Mutating a helical minibinder against S100-A14

The target was protein S100-A14 from Astyanax mexicanus: MCSLSLYLSLSQSQFSDLEKAINTLVTNFHSASADKGPSLKADEFKNLLSSQLPNLVKTTGGDAGFGEVMKLMGVKDGEGITFKHFWSLIQNVASSQYGQLSHEKVSKCTCLLL

The starting design was a minibinder of 92 residues: SSSIAEEIERLEKLLDGGFSLAEFYAAVAEIAEEVEDEEEEEELVEKASKPLEKVVKKTAKKAGVDPEDLIEETRENIRRIVRDVRAEKKRS

Folding the sequences together gives this model.
Amino acid sequence: MCSLSLYLSLSQSQFSDLEKAINTLVTNFHSASADKGPSLKADEFKNLLSSQLPNLVKTTGGDAGFGEVMKLMGVKDGEGITFKHFWSLIQNVASSQYGQLSHEKVSKCTCLLL
Amino acid sequence: SSSIAEEIERLEKLLDGGFSLAEFYAAVAEIAEEVEDEEEEEELVEKASKPLEKVVKKTAKKAGVDPEDLIEETRENIRRIVRDVRAEKKRS
Repeated sequence: MCSLSLYLSLSQSQFSDLEKAINTLVTNFHSASADKGPSLKADEFKNLLSSQLPNLVKTTGGDAGFGEVMKLMGVKDGEGITFKHFWSLIQNVASSQYGQLSHEKVSKCTCLLL
Repeated sequence: SSSIAEEIERLEKLLDGGFSLAEFYAAVAEIAEEVEDEEEEEELVEKASKPLEKVVKKTAKKAGVDPEDLIEETRENIRRIVRDVRAEKKRS
């Protein structure tokens, strides 16, 4: 499939930006861990979401929305949140927003400021 | 009044991880509109997965997490997007 435009549509700059963004997610996840362990407690993760994905928390209705997010990631009661759980959430957010975030990035930021 | 530019920059940093992936998935979805059969579907999934998996693998190694867990979920998410687009196309 040499005709697939995906091979030609992603530049070195786009891959560099994507790598940087994922690296930022990893760094922020580990920084949220008070005991520097491989997983976060629920309150640590809630704080991480509020700082990194505030629109997700707002859109899902606050505390009830946080419970729904935990279910979407497959986190059981009393289970720590691993980076794999966080990655699953990021994938779901990216998938749900791909049609909404394509070319209107600046416009959406302006609307949130109004 | 903090500047609007500072607030936009802060918001962009908060969305970087999700936004960059969303742009990638939008490109995959646009290509999936042109997929006509299962051979093209599987080829799109394979070719879209490889460059993203390279980035994920590099990042997972730096973080000390198992890259295969992240790669597998990413590949399945791409497959889901392609299949969803094709199903919507058949419905319309």

The site was mostly helical. Target F15, L18, E19, I22 and V26 faced the binder's third helix, while a later stretch of the target, including F83, K84, W87, Q91, A94, S95 and Y98, faced its second and fourth helices. All structures and effects here were computed, and none was confirmed by experiment. In each round a script mutated the binder, and the variant was compared with the current lead, initially the starting design.

Round 1 changed I to F at position 4 and T to K at position 74, and the predicted effect was negative. Binder I4 had no steady target contact, whereas T74 hydrogen-bonded to target W87. A long, charged lysine may have suited that aromatic neighbor poorly, but the variant could not be placed reliably, so the cause remained uncertain.

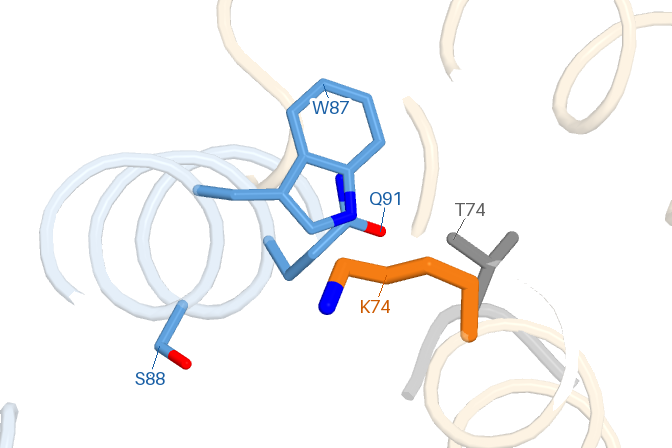
T to K at position 74 near target W87, S88 and Q91, laid onto the earlier pose, with the old side chain gray, the new one orange and target residues blue. Only one of the repeated predictions is pictured each time, with dashes for its possible hydrogen bonds; the text follows the consensus of the predictions, so the two can differ.

Round 2, F to L at position 19 and A to V at position 27, was predicted to be tolerated. The pose shifted, but neither position had a steady target contact before or after. The starting design remained the current lead, since a tie did not replace it.

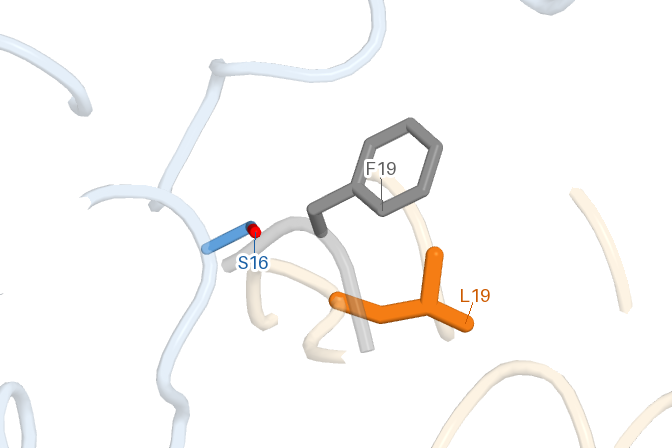
F to L at position 19 near target S16, with the old binder laid onto the new pose.

With K to R at position 47 and P to I at position 51 in round 3, predicted affinity was about the same. Binder K47 had grazed target L4, and P51 had rested on target F15. Neither replacement held a contact in the shifted pose, suggesting that these were dispensable.

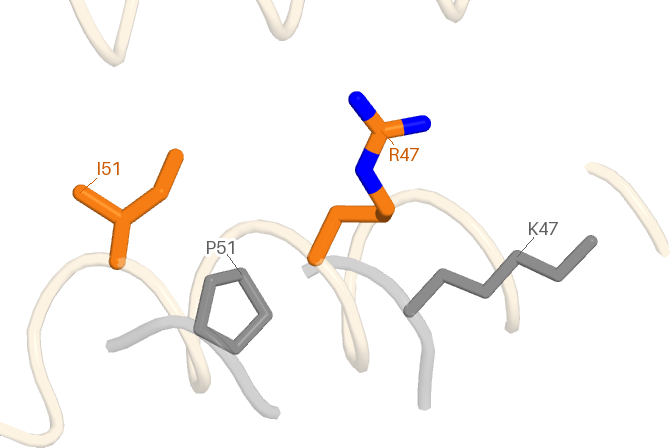
K to R at position 47 and P to I at position 51, with the old binder laid onto the new pose and no target residue close enough to draw.

In round 4, F to W at position 19 and E to A at position 43 had a neutral predicted effect. Both positions stayed free of steady target contacts. The pose moved and binder E23 gained a salt bridge with target K105, without net benefit.

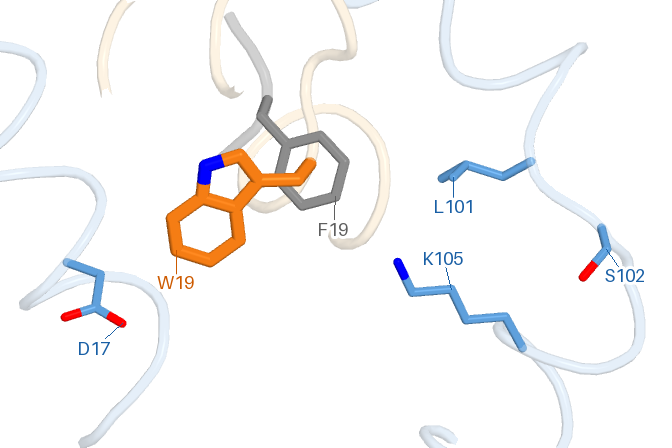
F to W at position 19, with target D17, L101, S102 and K105.

Round 5 paired F to M at position 19 with S to Y at position 20, and the calculation was again indifferent. In a shifted pose, the methionine brushed target Y98. The tyrosine lay against target D17, where the serine had skimmed target L18 and A21. A ring against a carboxylate presumably offered little hydrophobic burial.

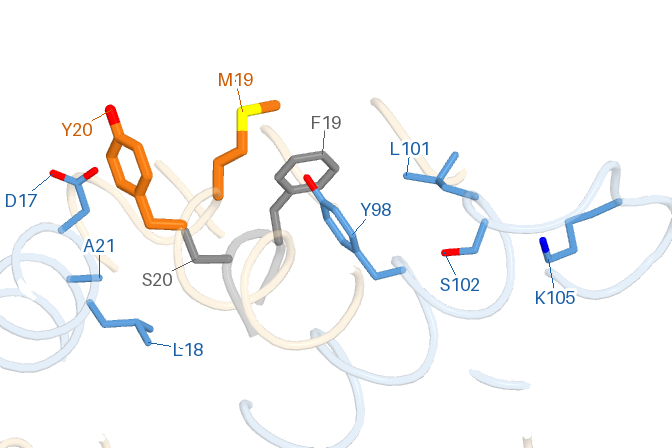
S to Y at position 20 and F to M at position 19, with target D17, L18, A21 and Y98 among the residues drawn.

Round 6, E to Q at position 7 and L to K at position 70, was disfavored by the calculation. Binder E7 had touched target L113. L70 had sat against target F83 and W87, with its backbone hydrogen-bonded to W87. No dependable pose emerged, but putting a charge on that aromatic patch seemed the likelier problem.

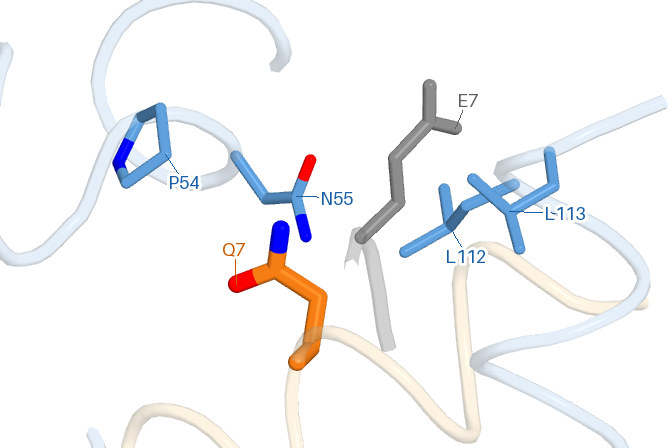
E to Q at position 7, laid onto the earlier pose, with target P54, N55, L112 and L113.

Round 7, T to A at position 59 and N to P at position 77, was favored by the calculation and became the current lead. Binder T59 had contacted target I22, and the smaller alanine met both I22 and E19, perhaps by letting the helices approach more closely. The proline gave up the asparagine's hydrogen bond to target S95 and only grazed Q91 and S95.

As the pose shifted, binder Y25 gained contact with target S95, binder V65 with target V26, and binder E72 formed a salt bridge with target K84. Binder A22 left target A94, and binder T74 lost its hydrogen bond to W87. The gain could not be assigned to either mutation alone.

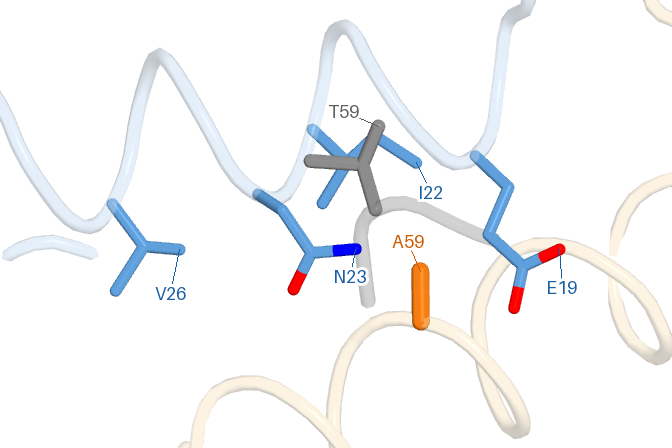
T to A at position 59, with target E19, I22, N23 and V26.

Round 8 introduced F to E at position 19 and I to Q at position 81, and predicted affinity was lower. Binder F19, by then lightly touching target F15, D17 and L18, gave way to a glutamate that grazed target L113. The isoleucine's packing against target S95 became a glancing contact with S95 and Y98, and binder A59 lost target E19 as the pose moved. Replacing hydrophobic side chains with polar ones may have loosened the fit.

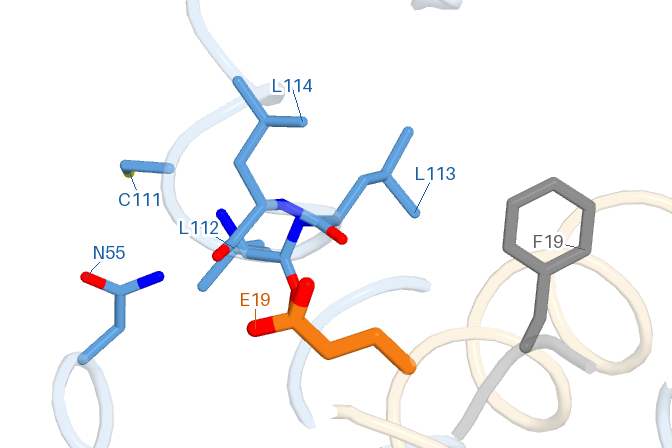
F to E at position 19 near target N55 and C111 to L114, with the old binder laid onto the new pose.

Round 9 changed F to A at position 19 and K to L at position 62. The predicted effect was strongly positive, and this variant became the current lead. Binder K62 had only skimmed target E19 and N23, whereas the leucine settled against target F15 and N23. The alanine just brushed target L18. In the new pose, binder A22 reached target Y98 and binder K58 reached target F15.

Leucine against an aromatic ring offered a plausible explanation, though removing the bulk at position 19 may also have helped the binder reseat. The two were not tested separately.

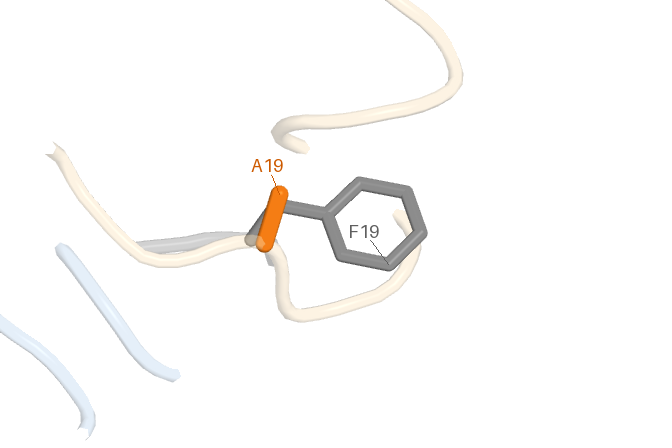
F to A at position 19, with the old binder laid onto the new pose and no target residue close enough to draw.

Round 10, S to P at position 20 and L to R at position 70, was predicted to be severely damaging, and gave no trustworthy pose. In the current lead, binder S20 lay against target L114 and hydrogen-bonded to its backbone. Proline lacks both the serine hydroxyl and a backbone NH, while arginine again brought a charge to the position facing target F83 and W87. Either could have been costly.

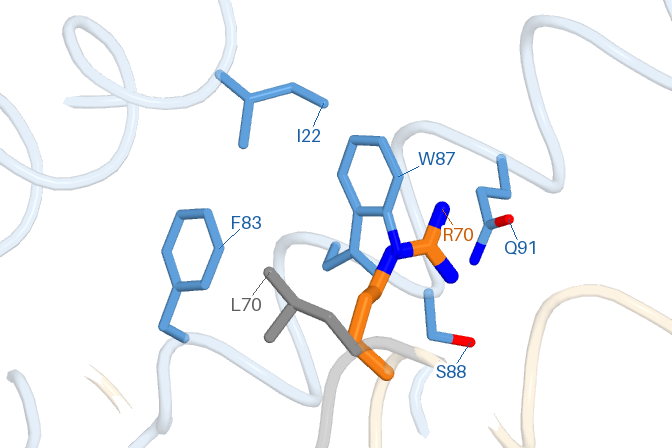
L to R at position 70, laid onto the earlier pose, with target I22, F83, W87, S88 and Q91.

The calculation disfavored round 11, A to L at position 22 and V to P at position 55. The leucine kept target Y98 and added A94 and Q97, but lost L114. The proline retained the valine's contacts with target L18 and E19, although it may have strained the third helix. Elsewhere, binder L21 lost target Q91, binder A63 lost target N23, and the salt bridge to target K84 passed from binder E72 to D69.

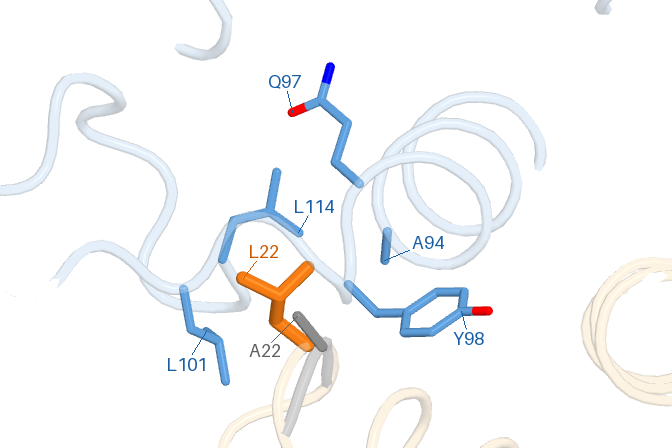
A to L at position 22, with target A94, Q97, Y98, L101 and L114.

Predicted affinity was far lower in round 12, with L to I at position 21 and A to L at position 63. Binder L21 had lain against target Q91 and A94 and made a backbone-to-backbone hydrogen bond with target L113. Isoleucine contacted target W87 instead, and binder A22 and Y25 both lost target Y98. Position 63 still met target N23 and V26. Isoleucine's branching near the backbone may have unseated the second helix, though crowding at position 63 was also possible.

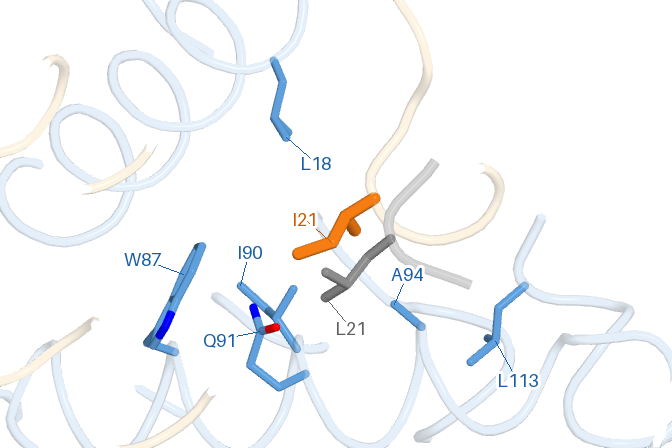
L to I at position 21, with target L18, W87, I90, Q91, A94 and L113.

Round 13, A to N at position 63 and E to K at position 72, had a negative predicted effect. The asparagine kept the alanine's contacts with target N23 and V26 and added a hydrogen bond to N23. The lysine, however, replaced a salt bridge to target K84 with a close approach of like charges. That repulsion probably outweighed anything the new hydrogen bond offered.

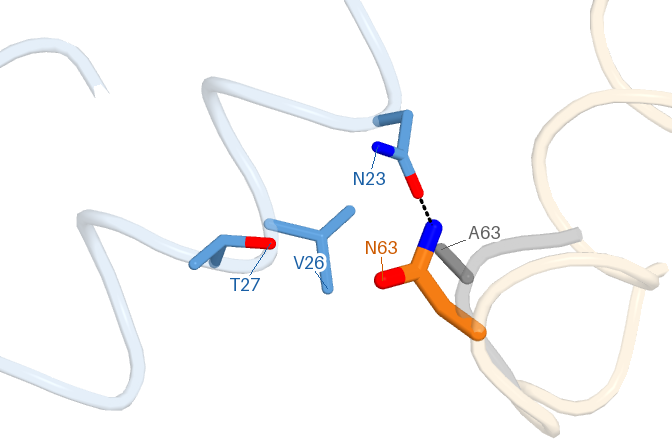
A to N at position 63, with target N23, V26 and T27.

Round 14, A to Q at position 19 and L to F at position 70, was strongly disfavored by the calculation. The glutamine grazed target Q97 and L101 rather than L18. The phenylalanine touched target F83 and K84, but lost both the packing and the backbone hydrogen bond with W87. The pose shifted, and binder V55, K58 and A59 lost target L18, F15 and E19 respectively, despite new contacts elsewhere. This suggested that position 70 needed leucine's shape as well as its hydrophobicity.

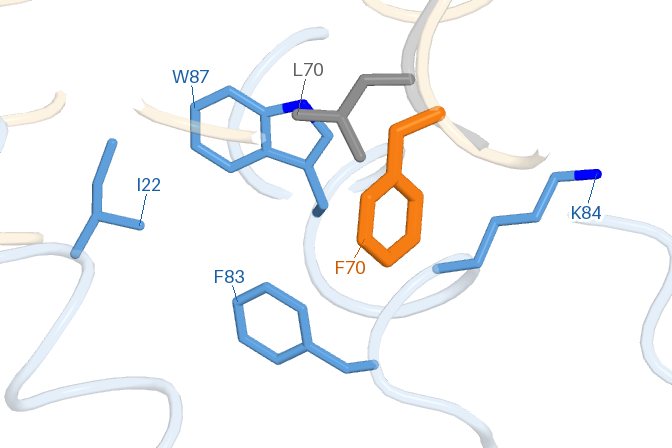
L to F at position 70, with target I22, F83, K84 and W87.

In round 15, G to P at position 18 and E to G at position 72 lowered predicted affinity. The proline brushed target D17 much as the glycine had. At position 72 the salt bridge to target K84 disappeared, and binder D69 also lost contact with K84. As in round 13, the result fitted a need for the acid, although both mutations could also have disturbed the backbone.

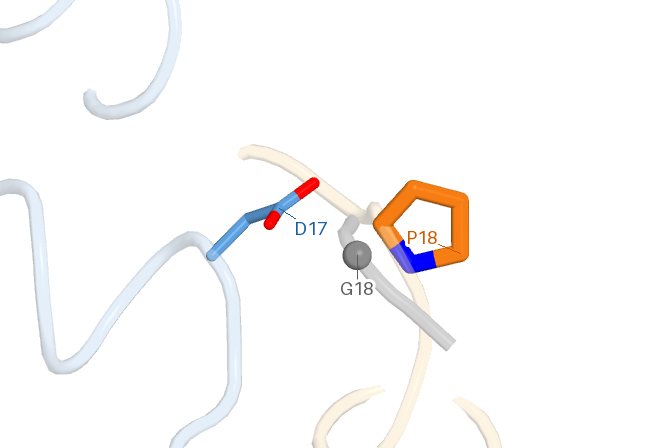
G to P at position 18, with target D17.

Round 16 brought L to Q at position 21 and V to N at position 55, and the predicted effect was strongly negative. The glutamine hydrogen-bonded to target Q91 but lost the leucine's packing and its backbone link to target L113. The asparagine hardly reached target L18, where the valine had met both L18 and E19. Binder A22 lost target Y98, and binder E23 came near the like-charged target D17. The amides appeared to be poor substitutes for nonpolar packing.

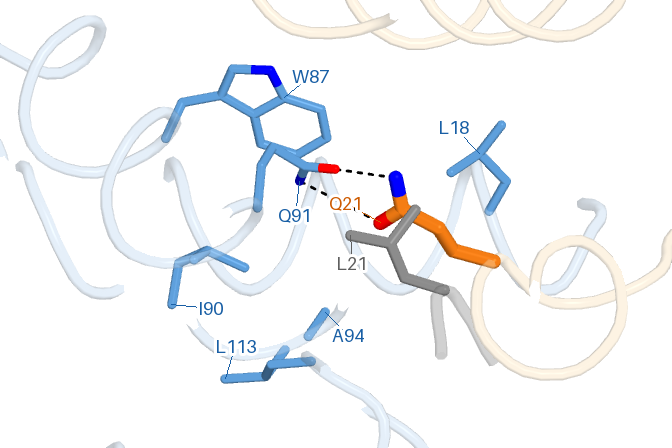
L to Q at position 21, with target L18, W87, I90, Q91, A94 and L113.

Round 17, D to R at position 16 and L to E at position 21, was predicted to be highly damaging. The arginine grazed target S16, from a position previously without steady contact. The glutamate, like the glutamine, traded the leucine's contacts for a hydrogen bond to target Q91. The pose moved, and binder A22 again lost target Y98. With isoleucine also having fared badly, both shape and nonpolar character seemed to matter at position 21.

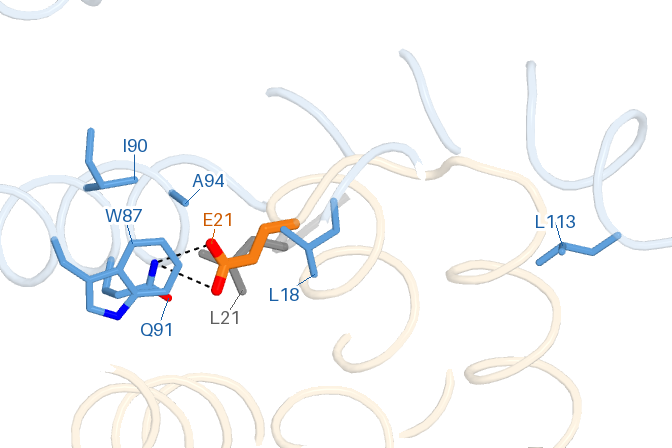
L to E at position 21, with target L18, W87, I90, Q91, A94 and L113.

Round 18 changed Y to L at position 25 and A to K at position 29, and predicted affinity fell sharply. The leucine kept target A94 and Y98, but lost the tyrosine's hydrogen bond to Q91 and its contact with S95. Binder I81 lost S95 too. The lysine still touched Y98, as the alanine had, so the missing tyrosine ring and hydroxyl were the more apparent explanation.

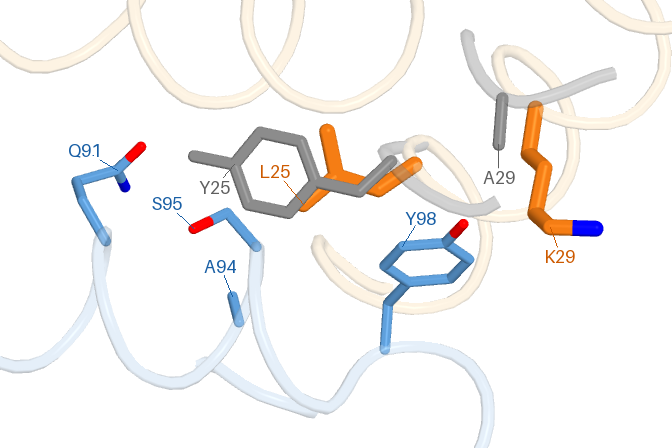
Y to L at position 25 and A to K at position 29, with target Q91, A94, S95 and Y98.

The calculation strongly disfavored round 19, L to Y at position 15 and A to P at position 26. The tyrosine lost the leucine's faint contacts with target S16 and L18, and the proline only grazed target Y98, against which the alanine had packed. Binder L21 lost target Q91 and binder L62 lost target N23, although contacts with target F83 and S88 appeared elsewhere. Proline may have distorted the second helix where it met Y98.

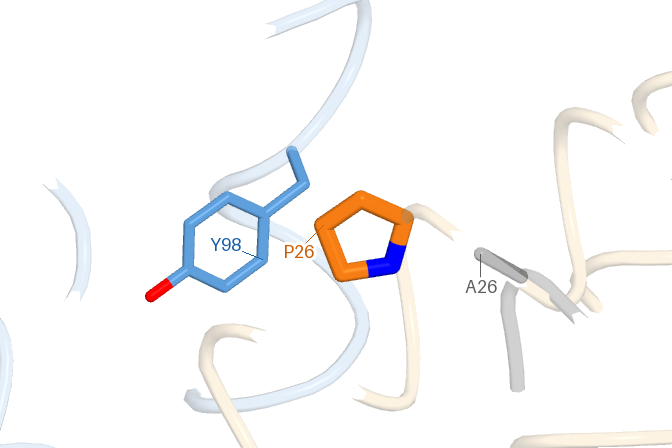
A to P at position 26, with target Y98.

The best design overall came from round 9, carrying F to A at position 19, T to A at position 59, K to L at position 62 and N to P at position 77. Its interface was confidently modelled, and its predicted affinity was far higher than at the start.

The final sequence was: SSSIAEEIERLEKLLDGGASLAEFYAAVAEIAEEVEDEEEEEELVEKASKPLEKVVKKAAKLAGVDPEDLIEETREPIRRIVRDVRAEKKRS

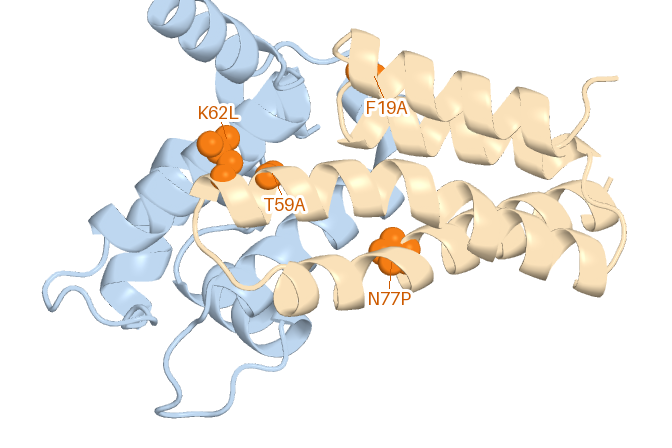
The final complex, with the target pale blue, the binder pale orange and side chains differing from the start as orange spheres.

Because mutations always came in pairs, the preferences of single positions were inferences. The predictions most consistently favored leucine at binder position 70, against target F83 and W87, and at position 21, against target Q91 and A94 with a backbone bond to L113. They also favored tyrosine at position 25, hydrogen-bonded to target Q91, and alanines at positions 22, 26 and 29 along target Y98. On the third helix, they favored valine at position 55 against target L18, small side chains at 59 and 63 against target I22 and V26, and leucine at 62 against target F15. An acid at position 72 suited target K84.

The predictions argued against charged or polar replacements at these nonpolar contacts, changes of shape at positions 21 and 70, a positive charge facing target K84, and proline at positions 20, 26 or 55, although proline at 77 was accommodated. Above all, they favored close, well-shaped packing, whose loss a new hydrogen bond did not make up for.